The target was a CYTH domain-containing protein from Acidimicrobiia, or possibly one domain of it: MEDRRPGSGRYARLEREQRWVLDSVPTEARPRAEIVDRYLLGTRLRLRRMTSSDGLVLKLGQKVRVEATDPERVMVTSIYLSPEEFDVLATLPAAEIAKSRFVLPWGTGALAVDRFHGRLRGLVLAEIELGADDELLDPPPFARADVTHDDRYSGGELASATASEIAALLQRWI

The starting design was a 74-residue minibinder: MSAERRKELAKYAFHLGQRLKDLDPMEEARAIYKALKKAKDSGSEEDFEALLRLAQEYSEKHGFPSAEEWLRRQ

Here is the predicted structure of the unmutated complex.
């Protein structure tokens, strides 16, 4: 019998990722989407607006770590929303980030490369989803650092970071 | 198959993979990416035909545009 707690739902799936900081978006990466995320304060919920040539995607997500100290493995649950449902949830207090997403074929998958805007301008992150049992990948040659286990680069932490915290994050790579 | 046609079909396959990932059948997205890589690495018509069969299977399953429909809209 399944435990009825966050991350244990019938449609929750294991997501496993590696993440890197880059200096810039690789020249061969293609534009994919414009993303605005609202991290609902005091929750593990993220409200996402994603706009692309394929249209609009509105989504409520929940991420729950399998182990509290391991950011590499999370249980992810996603719910697509109507514009009306999105608008109701968008009234909740949140920390917001905005980014342009690019994609680049990589191995047997794809890198998602995000260029951040606003307060986070100057930050470029790549991520790639791994299968549960895959070996870790070597860093792409254009990666500056592996930040998979650095909580400061999680979306929720970035969304709530102070100006001095952001300056420190960006300065590490100069 | 012409080089230009291969480029068009590769663009479609990559797009389909991104659509599958956005709708959360990640294993199907992985399968498309793997087939795409194999077809591009080999350059063979056999591998591109295999990719197209897989892409047709997934596009029909999820109600996505076929390669012909998608390319017409571009």
């Amino acid at each position: 019998m399944e435990d009825r707690r966050p991350g244990s739902g019938r449609y929750a799936r294991l997501e496993r990722e590696q993440r890197w900081v880059l200096d810039s978006v690789p020249t061969e990466a293609r534009p994919r989407a414009e993303i605005v995320d609202r991290y609902l304060l005091g929750t593990r919920l993220r409200l996402r607006r994603m706009t692309s040539s394929d249209g609009l995607v509105l989504k409520l997500g929940q991420k729950v770590r399998v182990e509290a100290t391991d950011p590499e493995r999370v249980m992810v649950t996603s719910i697509y929303l109507s514009p009306e449902e999105f608008d109701v949830l968008a009234t909740l207090p949140a920390a917001e980030i905005a980014k342009s997403r690019f994609v680049l074929p990589w191995g047997t998958g794809a890198l998602a490369v995000d260029r951040f805007h606003g307060r986070l301008r100057g930050l470029v992150l790549a991520e790639i989803e791994l299968g549960a049992d895959d070996e870790l990948l070597d860093p792409p040659p254009f990666a500056r650092a592996d930040v998979t286990h650095d909580d400061r680069y999680s979306g929720g932490e970035l969304a709530s970071a102070t100006a001095s915290e952001i300056a420190a994050l960006l300065q590490r790579w100069i | 198959m012409s080089a230009e046609r291969r480029k068009e079909l590769a663009k479609y396959a990559f797009h389909l993979g991104q659509r599958l990932k956005d709708l959360d059948p990640m294993e199907e997205a992985r399968a498309i990416y793997k087939a795409l890589k194999k077809a591009k690495d080999s350059g063979s018509e056999e591998d591109f035909e295999a990719l197209l069969r897989l892409a047709q299977e997934y596009s029909e399953k999820h109600g996505f545009p076929s390669a012909e429909e998608w390319l017409r809209r571009q």

The site lay across the target's strands and neighboring loops. It offered a hydrophobic patch (Val103, Leu104, Pro105, Ala110), basic residues (Arg13, Arg32, Lys59) and acidic ones (Asp54, Glu129). The binder met it with two helices and the loop between them.

Nothing was measured in a lab: every structure and outcome here was computed. Each candidate was built from the best design so far, the incumbent, and compared with it.

The first candidate had glutamate in place of Lys11 and valine in place of Leu23, both in the binder's first helix, plus arginine in place of Lys34 in its second. It ranked far worse, with no reliable bound arrangement. Lys11 had made no lasting contact, Leu23 had grazed the target's Tyr80, and Lys34 had rested on its Thr108. Those modest contacts did not explain the drop.

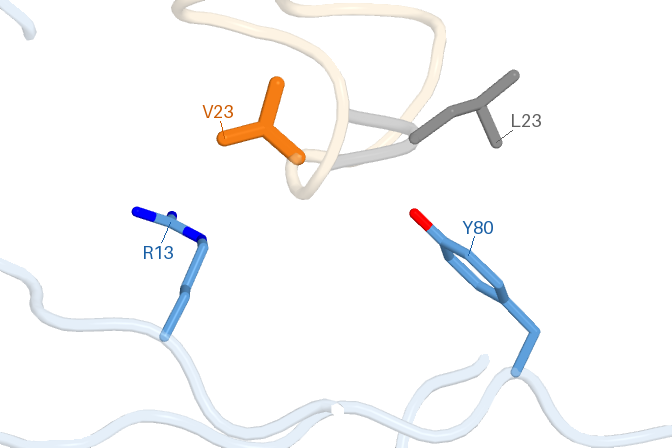
Valine in place of Leu23, overlaid on the incumbent's pose near Arg13 and Tyr80, with the old side chain gray, the new one orange and target residues blue. Here and below, any dashes link polar atoms that lie close in one sampled model; a bond that most other predictions lack is treated as absent in the text.

Valine in place of Leu23 was then paired with serine in place of Met26, in the second helix. This came out far behind in the prediction. Met26 had lain against the target's Glu129. Both changes shrank hydrophobic side chains, but without a dependable model of the complex, neither could be blamed.

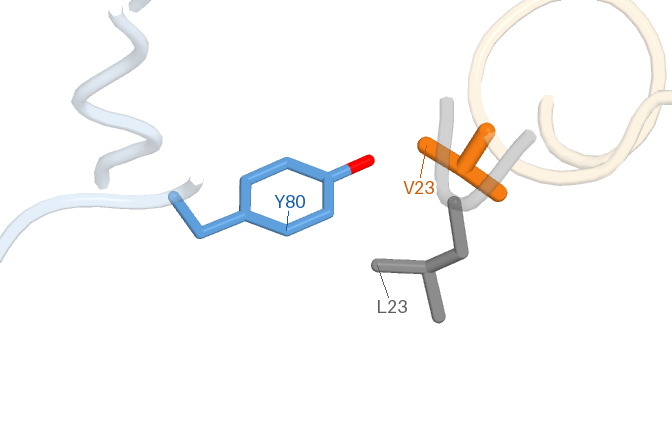
Valine in place of Leu23, overlaid on the incumbent's pose beside the target's Tyr80.

Next came glutamine in place of Lys21, in the first helix, and glutamate in place of Ala50, in the third. The pair ranked far better and became the incumbent. Position 21 only brushed the target's Glu129 before and after, and position 50 stayed clear of the target. The binder's Asp22 gained contact with the target's Met50. Both changes made the binder more negative, perhaps suiting the site's basic residues, though the contacts left the size of the gain unexplained.

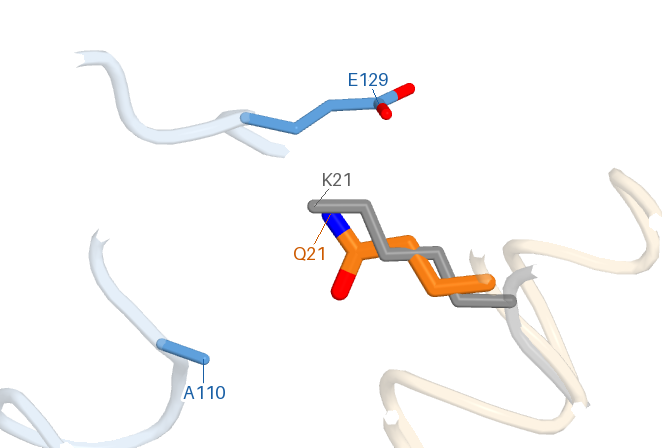
Glutamine in place of Lys21, with the target's Ala110 and Glu129.

Methionine in place of Phe14 and phenylalanine in place of Leu23, both in the first helix, were computed to be highly unfavorable. No convincing complex emerged. Phe14 had covered the target's hydrophobic patch, where a flexible methionine might substitute poorly for a flat ring. Leu23, by now packed and backbone hydrogen-bonded to the target's Tyr80, may also have had little room to grow.

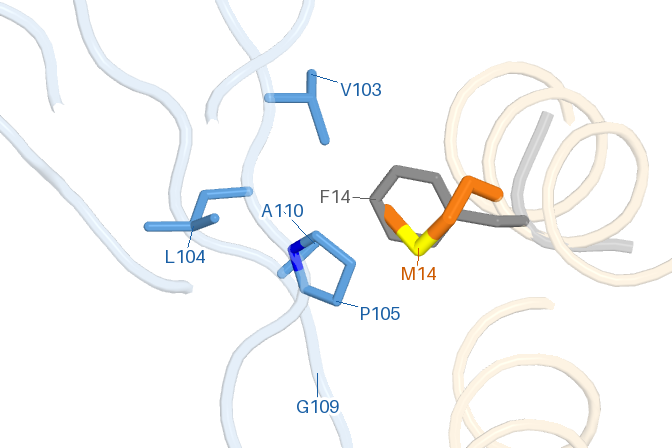
Methionine in place of Phe14, with the target's Val103, Leu104, Pro105, Gly109 and Ala110.

With phenylalanine in place of Leu23 and lysine in place of Tyr33, the design ranked far worse. Its placement became uncertain. Tyr33, in the second helix, had lain over the target's Gly109 and Ala110, small residues that offer a surface for a ring but no partner for a charge. Either change could have been responsible.

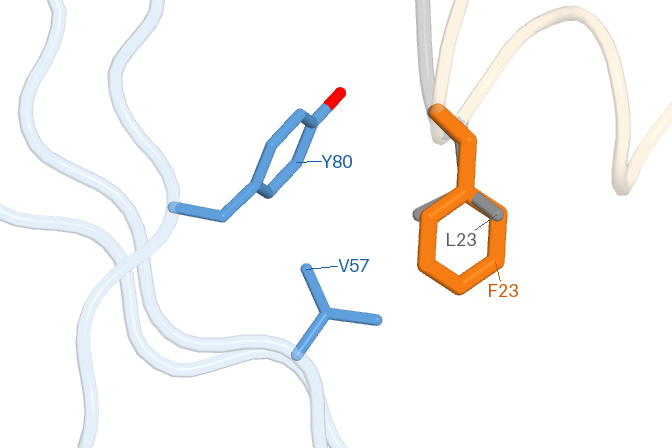
Phenylalanine in place of Leu23, overlaid on the incumbent's pose near the target's Val57 and Tyr80.

Another candidate combined glutamate in place of Lys11, serine in place of Met26 and, in the third helix, leucine in place of Tyr58. It came out ahead, and all three were carried forward. Where methionine had merely leaned on the target's Glu129, the serine hydroxyl hydrogen-bonded to it, a more natural match for a carboxylate. The binder's Arg30 also reached the target's Gly131, while positions 11 and 58 remained off the interface. The new bond was a plausible contributor, though never tested alone.

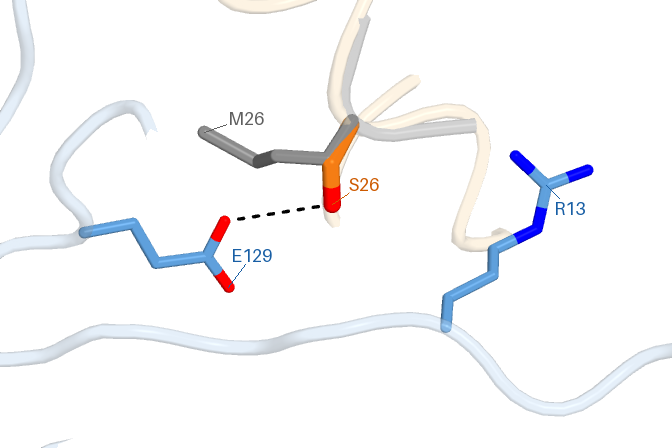
Serine in place of Met26, with the target's Arg13 and Glu129.

Two first-helix changes followed, glutamate in place of Gln18 and asparagine in place of Asp22. The prediction put them far behind and could not settle on a pose. Gln18 had packed against the target's Arg32 and Val103, while Asp22 had formed a salt bridge with Arg32. Asparagine removed that charge, and an acid one turn away apparently did not compensate.

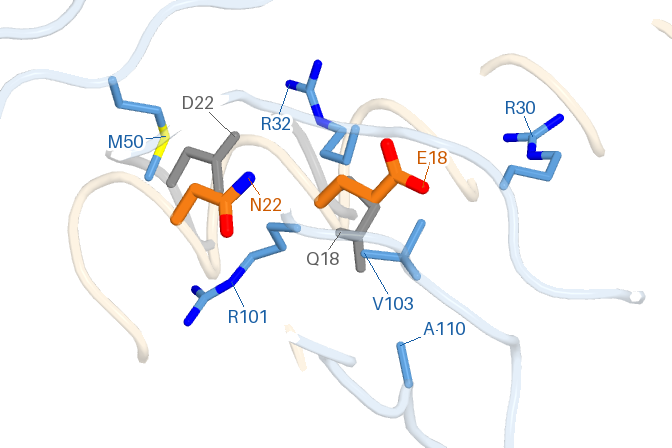
Asparagine in place of Asp22 and glutamate in place of Gln18, with target residues including Arg32, Met50 and Val103.

Valine in place of Leu23 together with arginine in place of Lys34 ranked worse. Position 23 kept its backbone hydrogen bond to the target's Tyr80, and position 34 still touched Thr108. However, Asp24 in the binder's loop lost its salt bridge to the target's Lys59, a possible source of the cost.

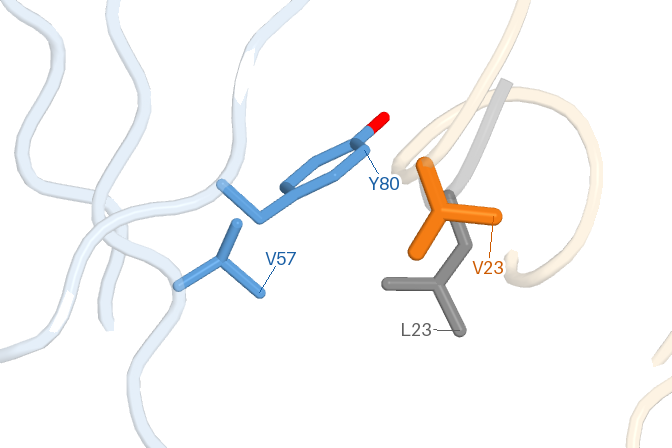
Valine in place of Leu23, with the target's Val57 and Tyr80.

The first helix then received phenylalanine in place of Arg19, glutamate in place of Asp22 and isoleucine in place of Leu23. The set was computed to be unfavorable. Glu22 preserved the bridge to the target's Arg32 and added backbone hydrogen bonds to Lys59 and Tyr80, and Ile23 packed on Tyr80. But Phe19 hardly reached the target's Asp54, with which arginine had formed a salt bridge. That loss may have outweighed the additions.

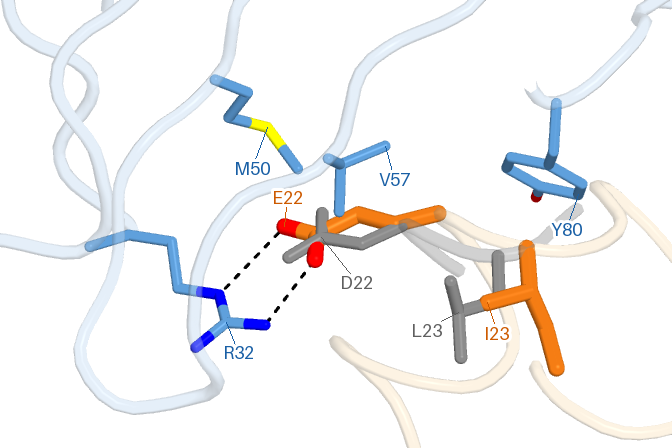
Glutamate in place of Asp22 and isoleucine in place of Leu23, with the target's Arg32, Met50, Val57 and Tyr80.

Tyrosine in place of Phe14, phenylalanine in place of Gln18 and lysine in place of Arg19 ranked far worse. No trustworthy pose remained. These changes brought a hydroxyl to the target's hydrophobic patch, a bulky ring to its Arg32 and Val103, and a shorter base to its Asp54. Their effects could not be separated.

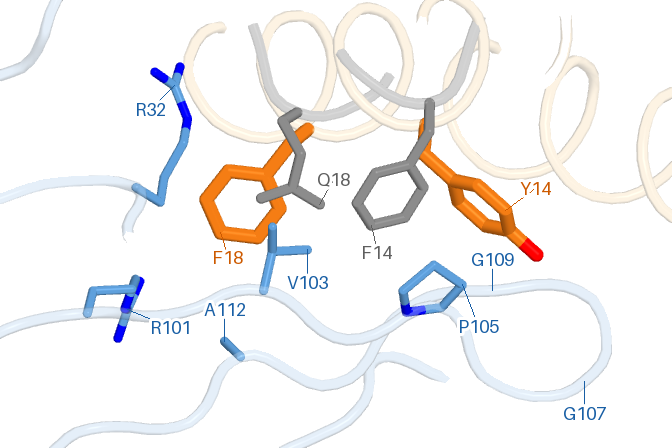
Tyrosine in place of Phe14 and phenylalanine in place of Gln18, with target residues including Arg32, Val103 and Pro105.

A candidate with arginine in place of Lys34 and aspartate in place of Ser66, in a binder loop, came out behind. Position 34 stayed against the target's Thr108 and position 66 stayed out of contact, so the interface offered no explanation. Arg34 had now appeared in three losing candidates, always with other changes.

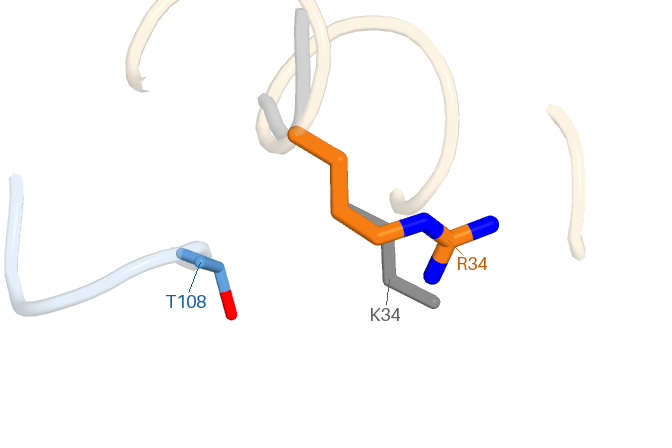
Arginine in place of Lys34, beside the target's Thr108.

Glutamine in place of Arg19, asparagine in place of Tyr33 and alanine in place of Lys34 were computed to be strongly unfavorable. The binder could no longer be placed reliably. It had given up the charge facing the target's Asp54, the ring over Gly109 and Ala110, and the long side chain on Thr108, probably weakening the modelled hold of both helices.

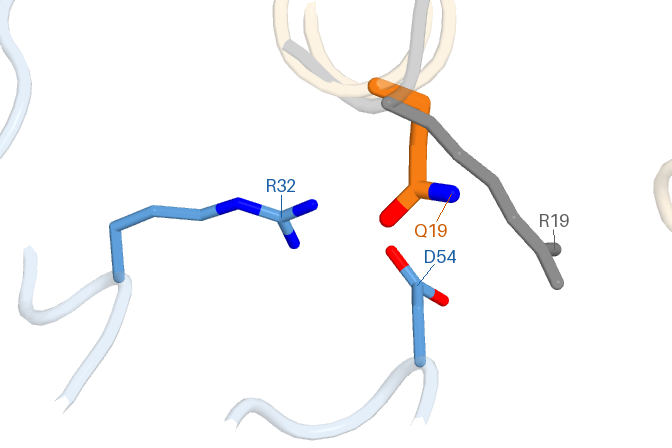
Glutamine in place of Arg19, overlaid on the incumbent's pose near the target's Arg32 and Asp54.

Methionine in place of Gln18, tryptophan in place of Asp24 and threonine in place of Lys37 left the design far behind. Its pose was unresolved. Asp24 had paired with the target's Lys59 and hydrogen-bonded to Ser78 and Tyr80, a network that a large neutral ring was unlikely to reproduce. Also at stake were Gln18's packing and that of Lys37, in the second helix, on the target's Gly107 and Thr108.

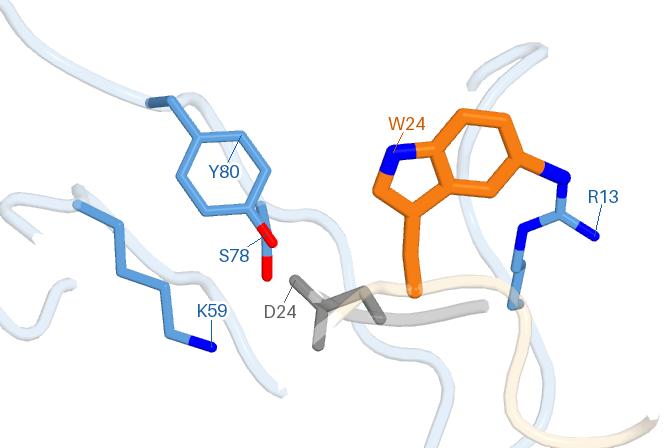
Tryptophan in place of Asp24, with the target's Arg13, Lys59, Ser78 and Tyr80.

With alanine in place of Arg19 and arginine in place of Asp22, the candidate ranked far worse. No credible complex was found. The changes removed the binder's partners for both Asp54 and Arg32 on the target, and likely set one positive charge against another at Arg32.

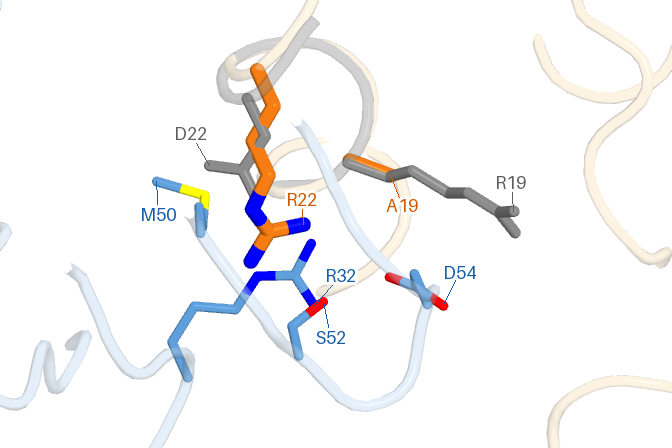
Arginine in place of Asp22 and alanine in place of Arg19, overlaid on the incumbent's pose near the target's Arg32, Met50, Ser52 and Asp54.

Valine in place of Leu23 with tyrosine in place of Pro25, in the binder's connecting loop, came out far ahead. This became the incumbent. Val23 kept the backbone bond to the target's Tyr80 and now packed against both Tyr80 and Val57, and the binder's Gln21 gained a hydrogen bond to the target's Glu129. Like the proline, Tyr25 made no lasting contact. Since valine had featured in three losses, it probably depended on context: replacing the rigid proline may have let the loop seat it better.

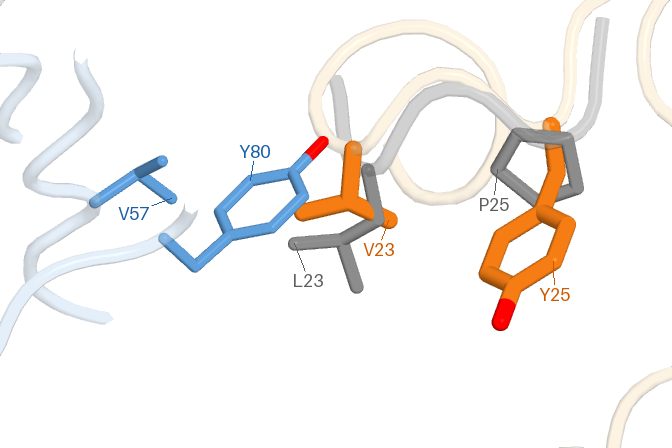
Valine in place of Leu23 and tyrosine in place of Pro25, with the target's Val57 and Tyr80.

Isoleucine in place of Phe14 and histidine in place of Asp22 were computed to be very unfavorable. The pose again became unreliable. The binder lost both its ring on the target's hydrophobic patch and its acid beside Arg32, and either loss might have sufficed.

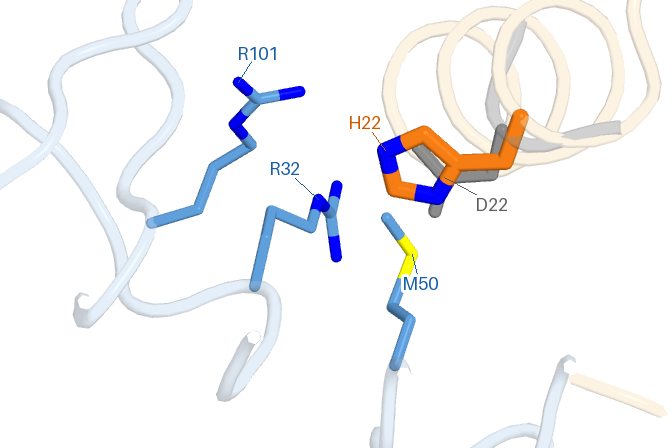
Histidine in place of Asp22, with the target's Arg32, Met50 and Arg101.

Tyrosine in place of Gln18, aspartate in place of Val23 and arginine in place of Lys37 ranked worse. Tyr18 still packed on the target's Arg32 and Val103, Arg37 added a hydrogen bond to the backbone of Gly107, and Asp22 gained a backbone bond to the target's Lys59. Asp23 hydrogen-bonded to the target's Tyr80 but gave up the packing on it and Val57. The binder's Gln21 and Asp24 also lost their hydrogen bonds to Glu129 and Tyr80, respectively. A charge seemed a poor trade for that hydrophobic fit.

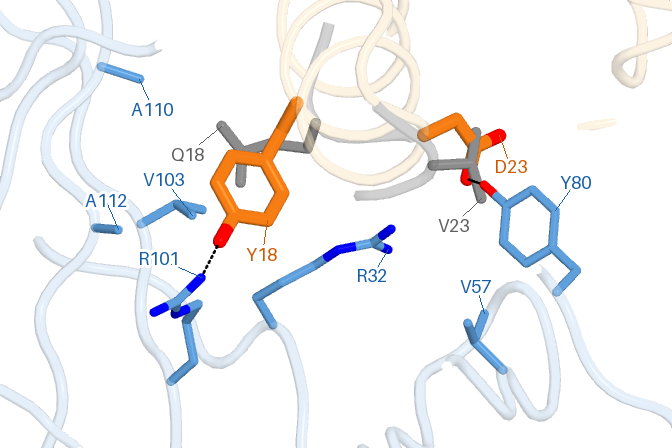
Tyrosine in place of Gln18 and aspartate in place of Val23, with target residues including Arg32, Val57, Tyr80 and Val103.

The best design overall carried Glu11, Gln21, Val23, Tyr25, Ser26, Glu50 and Leu58. It ranked far better than the start, with a confidently predicted interface: MSAERRKELAEYAFHLGQRLQDVDYSEEARAIYKALKKAKDSGSEEDFEELLRLAQELSEKHGFPSAEEWLRRQ

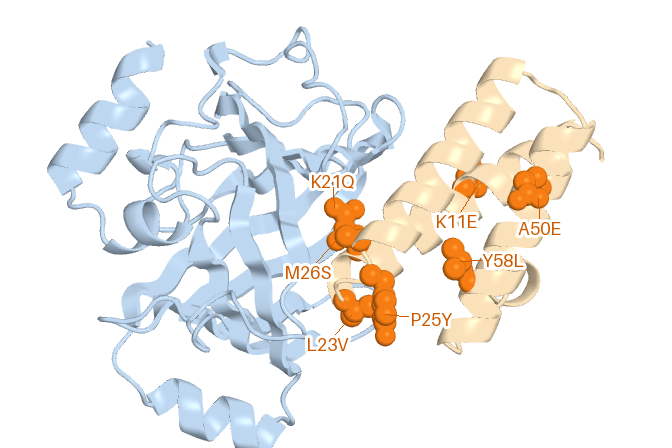
The final complex, with the target pale blue, the binder pale orange and side chains that differ from the start as orange spheres.

Although no change was tested alone, the predictions favored a consistent pattern against this target. On the nonpolar surfaces, they favored the binder's Phe14 over the target's Val103, Leu104, Pro105 and Ala110, with Gln18 alongside, and Tyr33 over Gly109 and Ala110. Lys34 and Lys37 lined the target's Thr108 loop. A compact Val23 suited the target's Val57 and Tyr80, but came out ahead only alongside Tyr25.

Around those contacts, the predictions favored matched charges and hydrogen bonds. The binder's Asp22 met the target's Arg32, its Asp24 met Arg13, Lys59, Ser78 and Tyr80, and its Arg19 and His15 met Asp54. The binder's Gln21, Ser26 and Arg30 surrounded the target's Glu129. Candidates fell behind whenever they included a replacement for Phe14, Gln18, Arg19, Tyr33 or Lys34, removed the acid at 22 or 24, or put a ring or a charge at 23, so the predictions favored avoiding those changes.